The target was an avidin/streptavidin family protein from Fulvivirgaceae bacterium BMA12.

Target sequence: MELIGTWFNNQGYTLFIESSDNHTISGDFRFDTEKGQRRIPIEGVIAPNGKHTFSLLFSIHWSQYIASVDGYTHFCIQLTHESKGIAFDAHWIRHPDRPERKRLKKGILHFSKFDFKELSLN

Starting nanobody, numbered sequentially along the chain: EVQLVESGGGLVQPGGSLRLSCAASDYTFSDYFFGWYRQAPGKGREFVAAISAEGILDYADSVKGRFTISRDNSKNTVYLQMNSLRAEDTAVYYCAAAKLGRINKHYWGQGTQVTVSS

Nothing was measured in the laboratory: every structure was predicted, and every effect was judged from the computed interface.

## Mutant 1: E54N

Introducing E54N into the binder sharply lowered its predicted affinity for the target. In CDR2, E54 had rested against target F16 and formed a salt bridge with target R30. With the shorter, neutral asparagine, the binder could not be placed reliably, which suggested that the charge pair helped to anchor it. The starting design remained the running best.

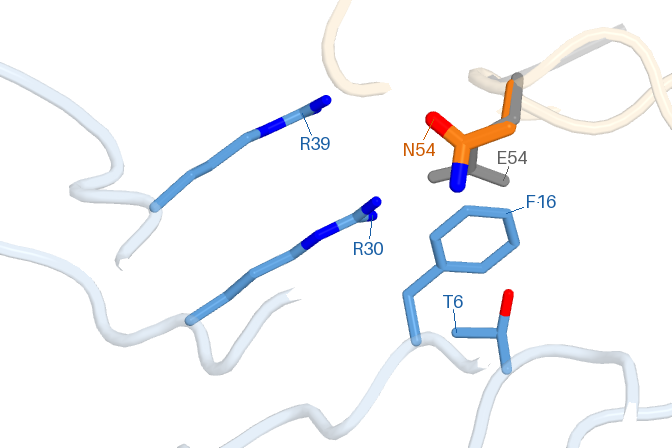
E54N laid onto the earlier pose, with the old side chain in gray, the new one in orange, and target T6, F16, R30 and R39 in blue. Only one of the repeated predictions is pictured each time, with dashes for its possible hydrogen bonds; the text goes by what most predictions agree on, which may be fewer bonds.

## Mutant 2: I56R

The replacement modelled here was I56R, and it appeared to enhance binding. Arginine kept the contact that this CDR2 position made with target F16. The gains lay in CDR3, where L100 acquired a backbone hydrogen bond to target Q37, and R102 settled against target D32 and bonded to it through the backbone. Binder A98 lost contact with target F116, and binder H106 lost its hydrogen bond to the backbone of target S120. The benefit may therefore have been indirect. I56R was carried forward.

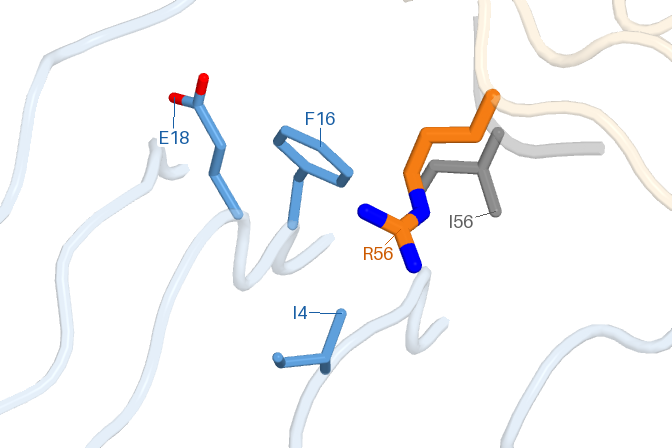
I56R beside target I4, F16 and E18.

## Mutant 3: G35I/E54Y

When G35I/E54Y was introduced into the running best, predicted binding was greatly weakened, and no dependable complex emerged. G35 in CDR1 had only grazed target F116, and isoleucine may have crowded that ring. Tyrosine at position 54 removed the charge that paired with target R30. Either replacement could have been responsible.

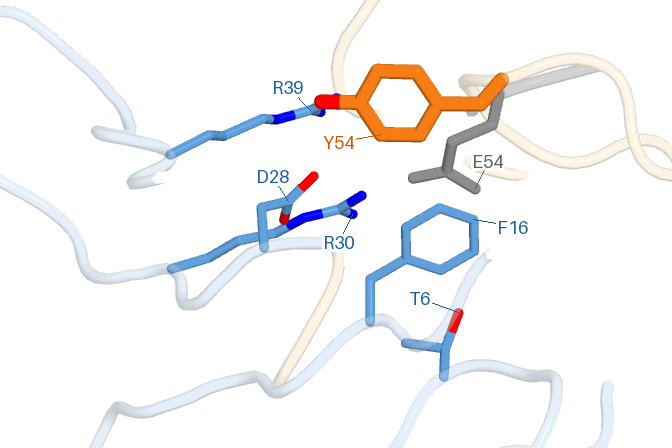
E54Y superimposed on the earlier pose, near target F16, D28, R30 and R39.

## Mutant 4: E54N

The binder bearing E54N, now alongside I56R, was predicted to fall far short of the running best. Its position on the target was again uncertain. Apparently the CDR3 contacts gained with I56R could not make up for losing the glutamate that engaged target F16 and R30.

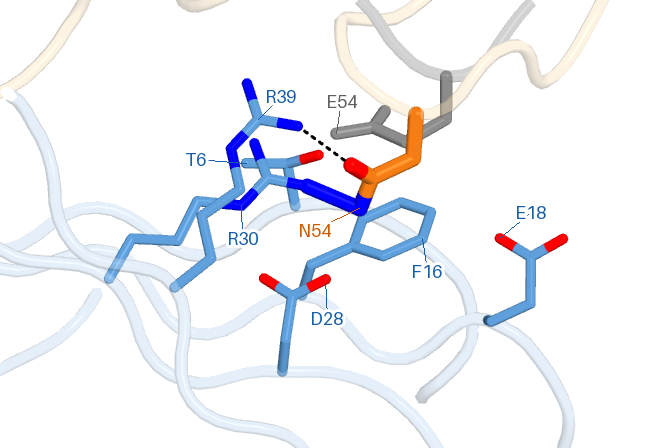
E54N among target F16, E18, D28, R30 and R39.

## Mutant 5: N104R

There was reason to expect that N104R made binding weaker. In the running best, this CDR3 asparagine lay against target F8 and hydrogen-bonded to the backbone of target N9. Arginine retained the former contact and reached target F114, but gave up the hydrogen bond. Packing was also lost between binder A96 and target F116, and between binder R102 and target D32. The extra reach seemed a poor exchange for the original fit.

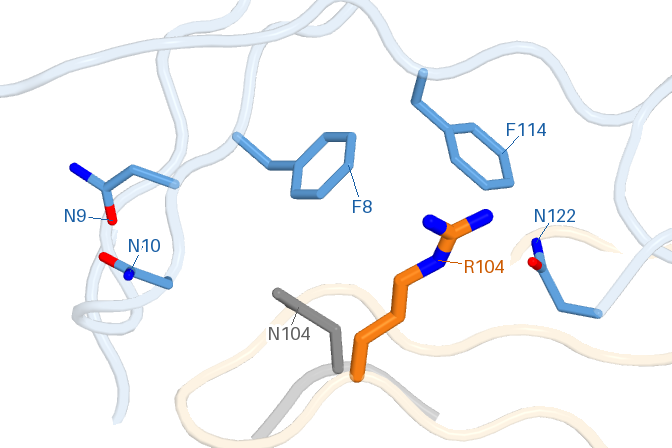
N104R with target F8, N9, N10 and F114.

## Mutant 6: E54K

The E54K mutant gave a large predicted loss of affinity. No trustworthy binding geometry was found, so the contacts of the lysine were unknown. Reversing the charge would have turned the attraction to target R30 into repulsion, with target R39 also nearby, a plausible reason for the loss.

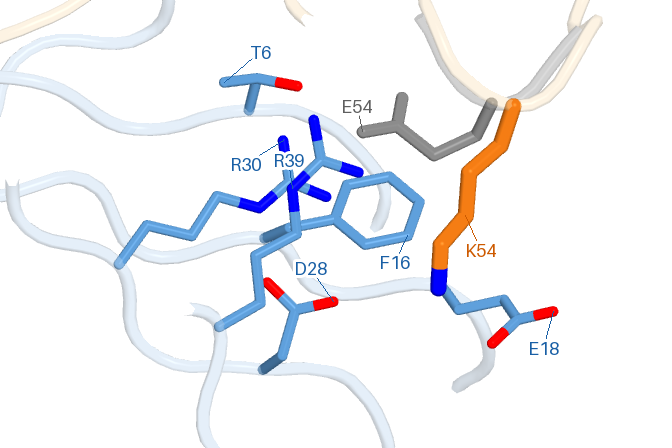
E54K overlaid on the earlier pose, with target F16, E18, R30 and R39.

## Mutant 7: E54N/A98V

Introducing E54N/A98V lowered the computed affinity substantially. N54 still touched target F16 but lacked the salt bridge to target R30, which paired with binder D31 instead. In CDR3, V98 extended the alanine's contact with target F114 to F116 and L119. However, binder L100 moved from target F8 and F114 to R30, and binder R102 lost its backbone bond to target D32. Since E54N alone had been very damaging, the effect of A98V remained unresolved.

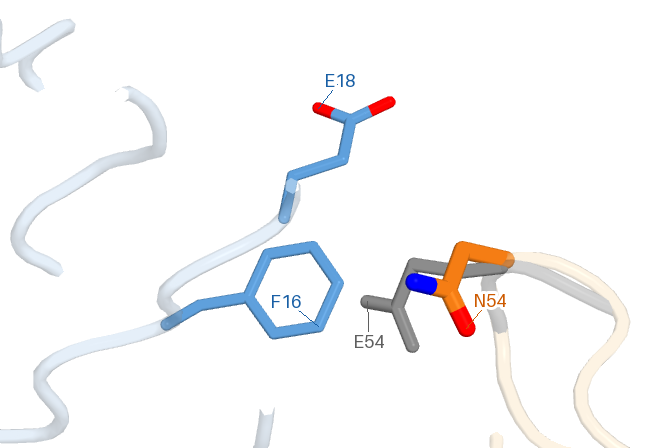
E54N near target F16 and E18, with the old binder laid onto the new pose.

## Mutant 8: N104H

In this case N104H was modelled, and it appeared to impair binding. Like asparagine, histidine lay against target F8 and hydrogen-bonded to the backbone of target N9, so the contacts did not explain the decline. Taken with N104R, the result suggested that this CDR3 site suited the smaller amide.

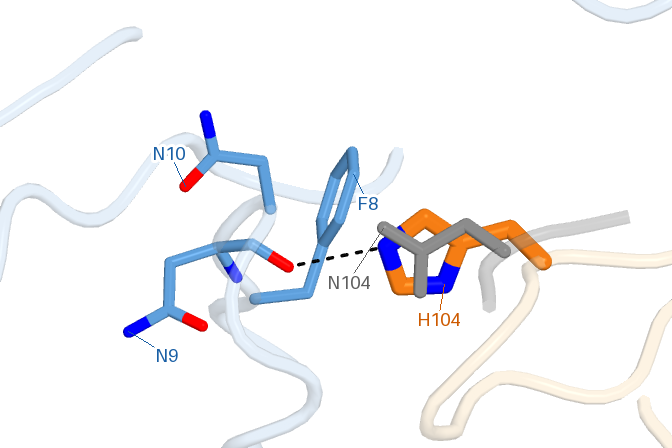
N104H beside target F8, N9 and N10.

## Mutant 9: D31R

When D31R was introduced into the running best, modelled binding was severely weakened. The CDR1 aspartate had formed a salt bridge with target R39, and the mutant could not be positioned with any certainty. As with E54K, the likely cause was a positive charge facing a target arginine that had previously had an acidic partner.

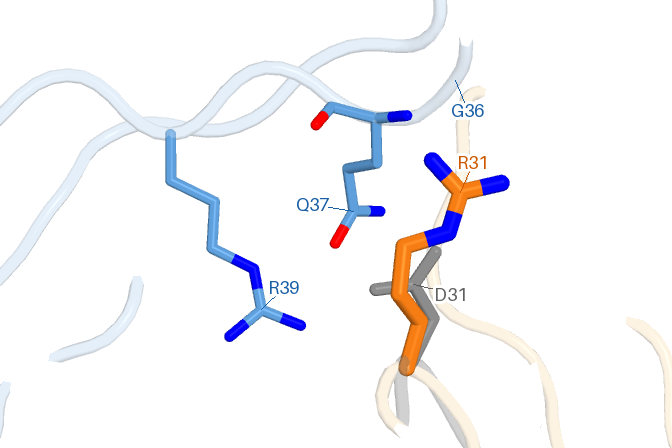
D31R placed on the earlier pose, next to target G36, Q37 and R39.

## Mutant 10: E54N/N104R

The binder bearing E54N/N104R underperformed the running best by a wide margin in the prediction, which yielded no reliable complex. Both the glutamate that paired with target R30 and the asparagine that bonded to target N9 had been removed. Each replacement had been unfavorable alone, and there was no sign that one compensated for the other.

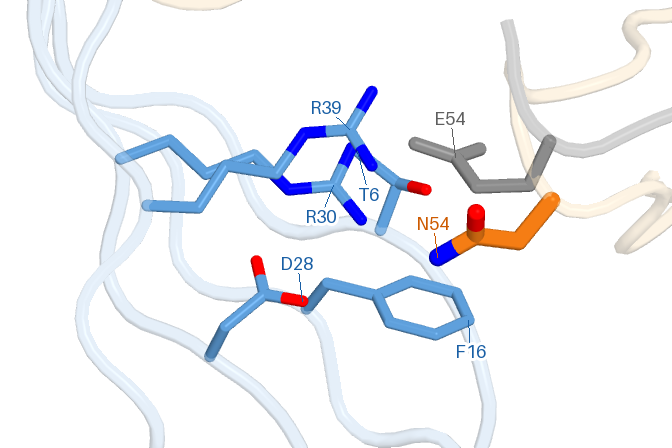
E54N with target T6, F16, D28, R30 and R39.

## Mutant 11: F33S

The calculation gave reason to expect that F33S made binding much weaker. F33 in CDR1 had nestled against target T6, F114 and F116, and without it no convincing arrangement was obtained. A small, polar serine presumably could not cover this largely aromatic patch.

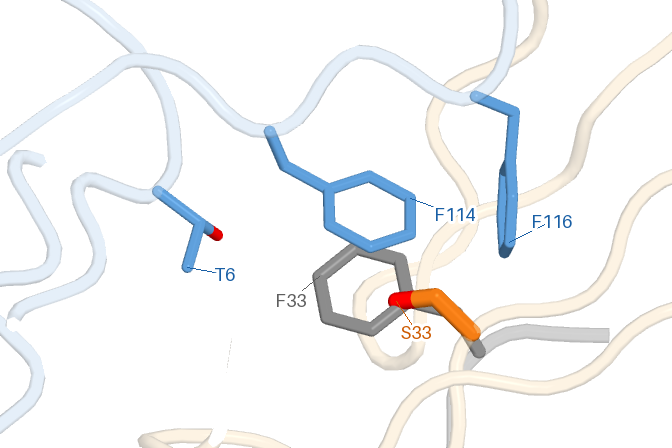
F33S facing target T6, F114 and F116.

## Mutant 12: R102G

For R102G, the prediction was a large loss of affinity. The CDR3 arginine had lain along target D32 and made a backbone hydrogen bond to it, whereas glycine merely brushed target G12. Hydrogen bonds from binder L100 to target Q37 and from binder N104 to target N9 also disappeared. These wider losses suggested that glycine, with its greater backbone freedom, changed how the loop sat.

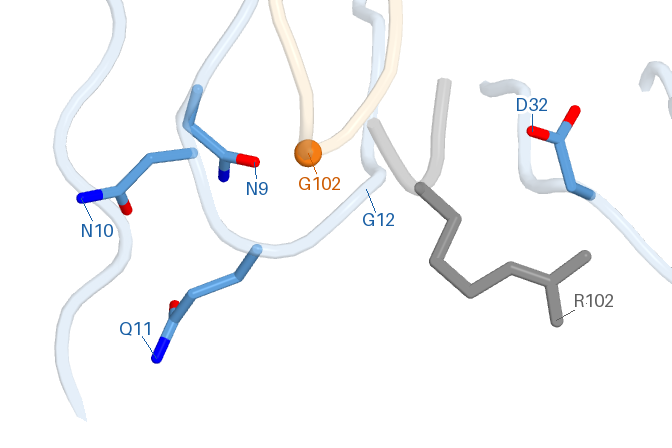
R102G near target N9, N10, G12 and D32.

## Mutant 13: A50L/G101K

Introducing A50L/G101K greatly reduced the predicted affinity and left the binding mode undefined. A50 in CDR2 had sat against target F116, while G101 in CDR3 had skimmed target N9, G12, T14 and D32. Both sites may have lacked room for a large side chain, although neither replacement was tested alone.

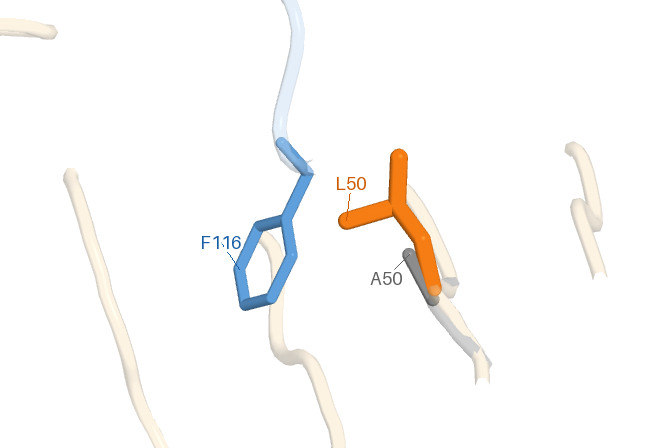
A50L laid onto the earlier pose beside target F116.

## Mutant 14: K99R

K99R was modelled next, and it appeared to enhance binding. The CDR3 lysine had made no persistent contact with the target, but arginine formed a salt bridge with target D32. Because the charge was unchanged, the gain probably came from the longer reach and broader hydrogen-bonding edge of the guanidinium group. K99R joined I56R in the running best.

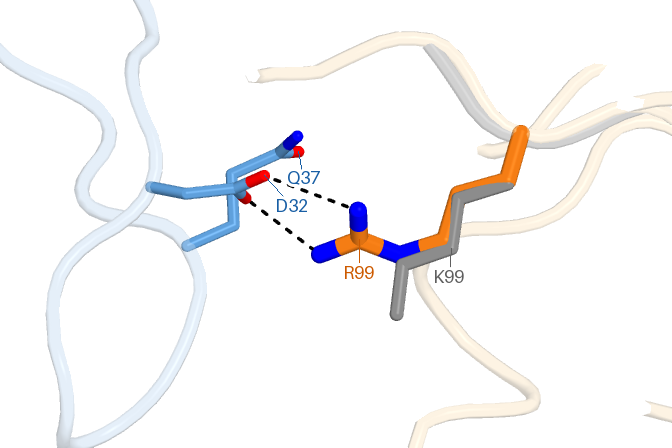
K99R with target D32 and Q37.

## Mutant 15: R102G

When R102G was introduced into this new running best, predicted binding was again much weaker. Glycine exchanged the contacts with target D32 for a backbone-to-backbone hydrogen bond with target G12. Binder G101 gained a backbone bond to target T14 and binder E54 a salt bridge to target R39, while binder N104 lost a hydrogen bond to target N10. The new interactions apparently did not replace what the arginine had provided.

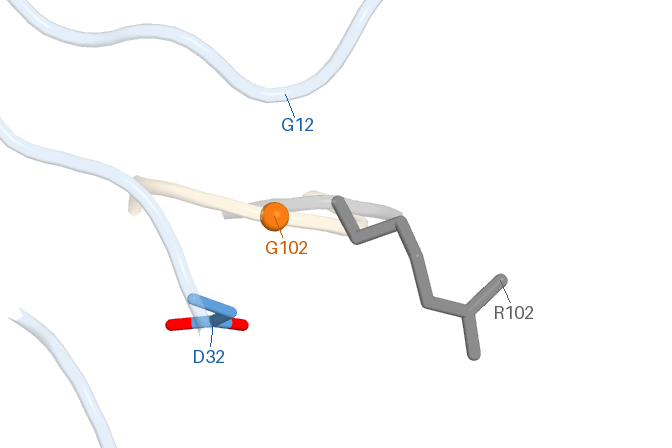
R102G beside target G12 and D32.

## Mutant 16: E54N

The binder bearing E54N, this time on the I56R/K99R background, was computed to perform far worse than the running best. N54 stayed against target F16 and even hydrogen-bonded to target R30, but binder N104 lost its bonds to target N9 and N10. A neutral hydrogen bond thus seemed an inadequate substitute for the salt bridge.

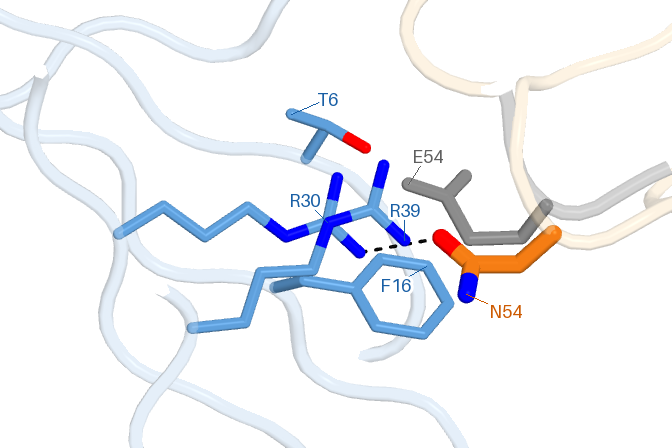
E54N among target T6, F16, R30 and R39.

## Mutant 17: A53P/H106V

There was reason to expect that A53P/H106V made binding stronger. In CDR2, proline, like alanine, made only glancing contact with target R39. In CDR3, valine kept the histidine's contact with target L119 and added target L121, which binder L100 and N104 now also touched. Framework Y37 of the binder lost its hydrogen bond to the backbone of target L119. Better hydrophobic packing around target L121 was a plausible explanation, but proline might also have stiffened CDR2, and the effects were not separated. Both replacements were carried forward.

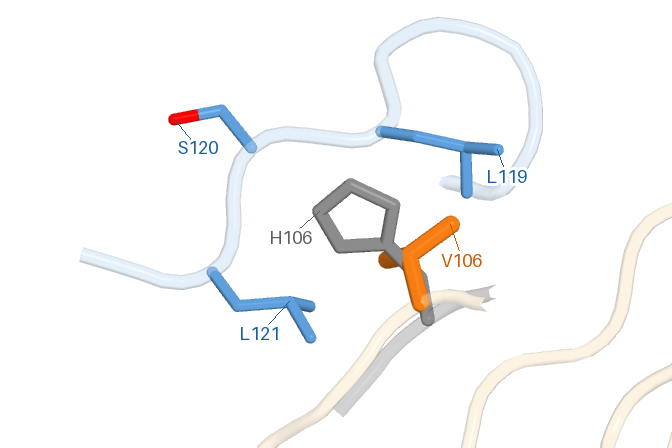
H106V alongside target L119, S120 and L121.

## Mutant 18: F33L

The F33L mutant showed a large predicted loss of affinity. Leucine at this CDR1 position still met target F116 but no longer reached target T6 or F114. Binder Y37 lost its bond to the backbone of target K117, and binder A96 parted from target F116. Binder D58 moved away from the like-charged target D115, but any relief was insufficient. Together with F33S, this implied that the site needed the breadth of an aromatic ring as well as hydrophobicity.

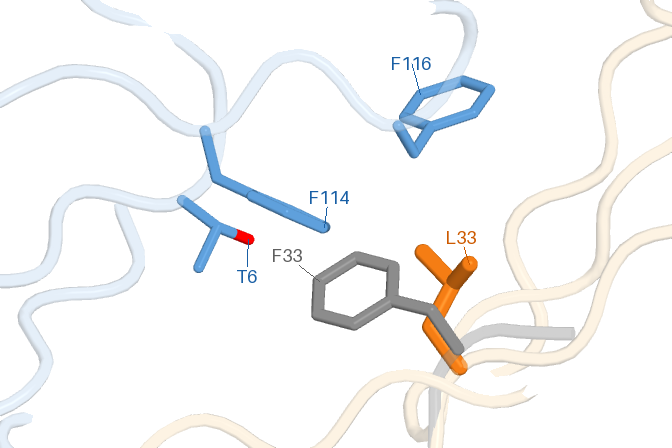
F33L facing target T6, F114 and F116.

## The final design

The best design overall carried A53P/I56R/K99R/H106V. It was predicted to bind far better than the starting nanobody, and its interface was modelled with confidence.

Final sequence: EVQLVESGGGLVQPGGSLRLSCAASDYTFSDYFFGWYRQAPGKGREFVAAISPEGRLDYADSVKGRFTISRDNSKNTVYLQMNSLRAEDTAVYYCAAARLGRINKVYWGQGTQVTVSS

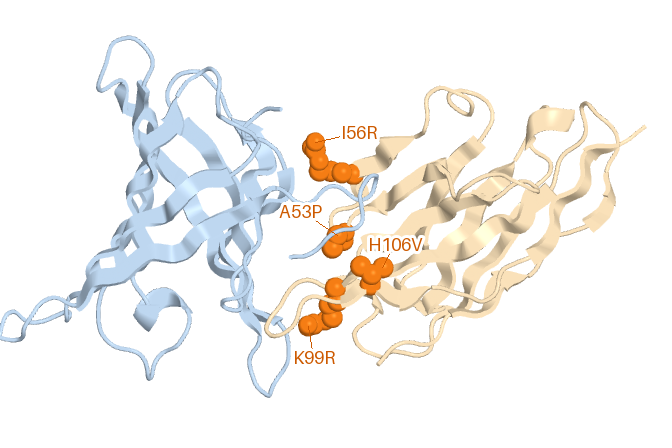
The whole final complex, with the target in pale blue, the binder in pale orange, and the side chains changed by A53P/I56R/K99R/H106V as orange spheres.

## What the predictions favored

The predictions favored a binder that covered the target's exposed hydrophobic residues. Binder F33, Y37, F47, A50 and A96 gathered around target F116, with the aromatic F33 also spanning target T6 and F114. Binder L100 lay against target F8, F114 and L121, while the nonpolar V106 and W108 covered target L119. V106 was favorable in combination with P53.

Around this core, the preferred charges mostly complemented those of the target: acidic D31 and E54 opposite target R39 and R30, and arginines at binder positions 99 and 102 beside target D32. A compact asparagine suited position 104, next to target F8 and N9. Arginine was also preferred to isoleucine at position 56, although it was not among the final interface contacts.

The changes to avoid, by the same predictions, were neutralizing or reversing the charge of binder E54, reversing that of D31, shrinking F33, placing glycine at position 102 and enlarging N104. Added bulk at binder G35, A50, A98 or G101 occurred only in unfavorable double mutants, so the case against it was less certain.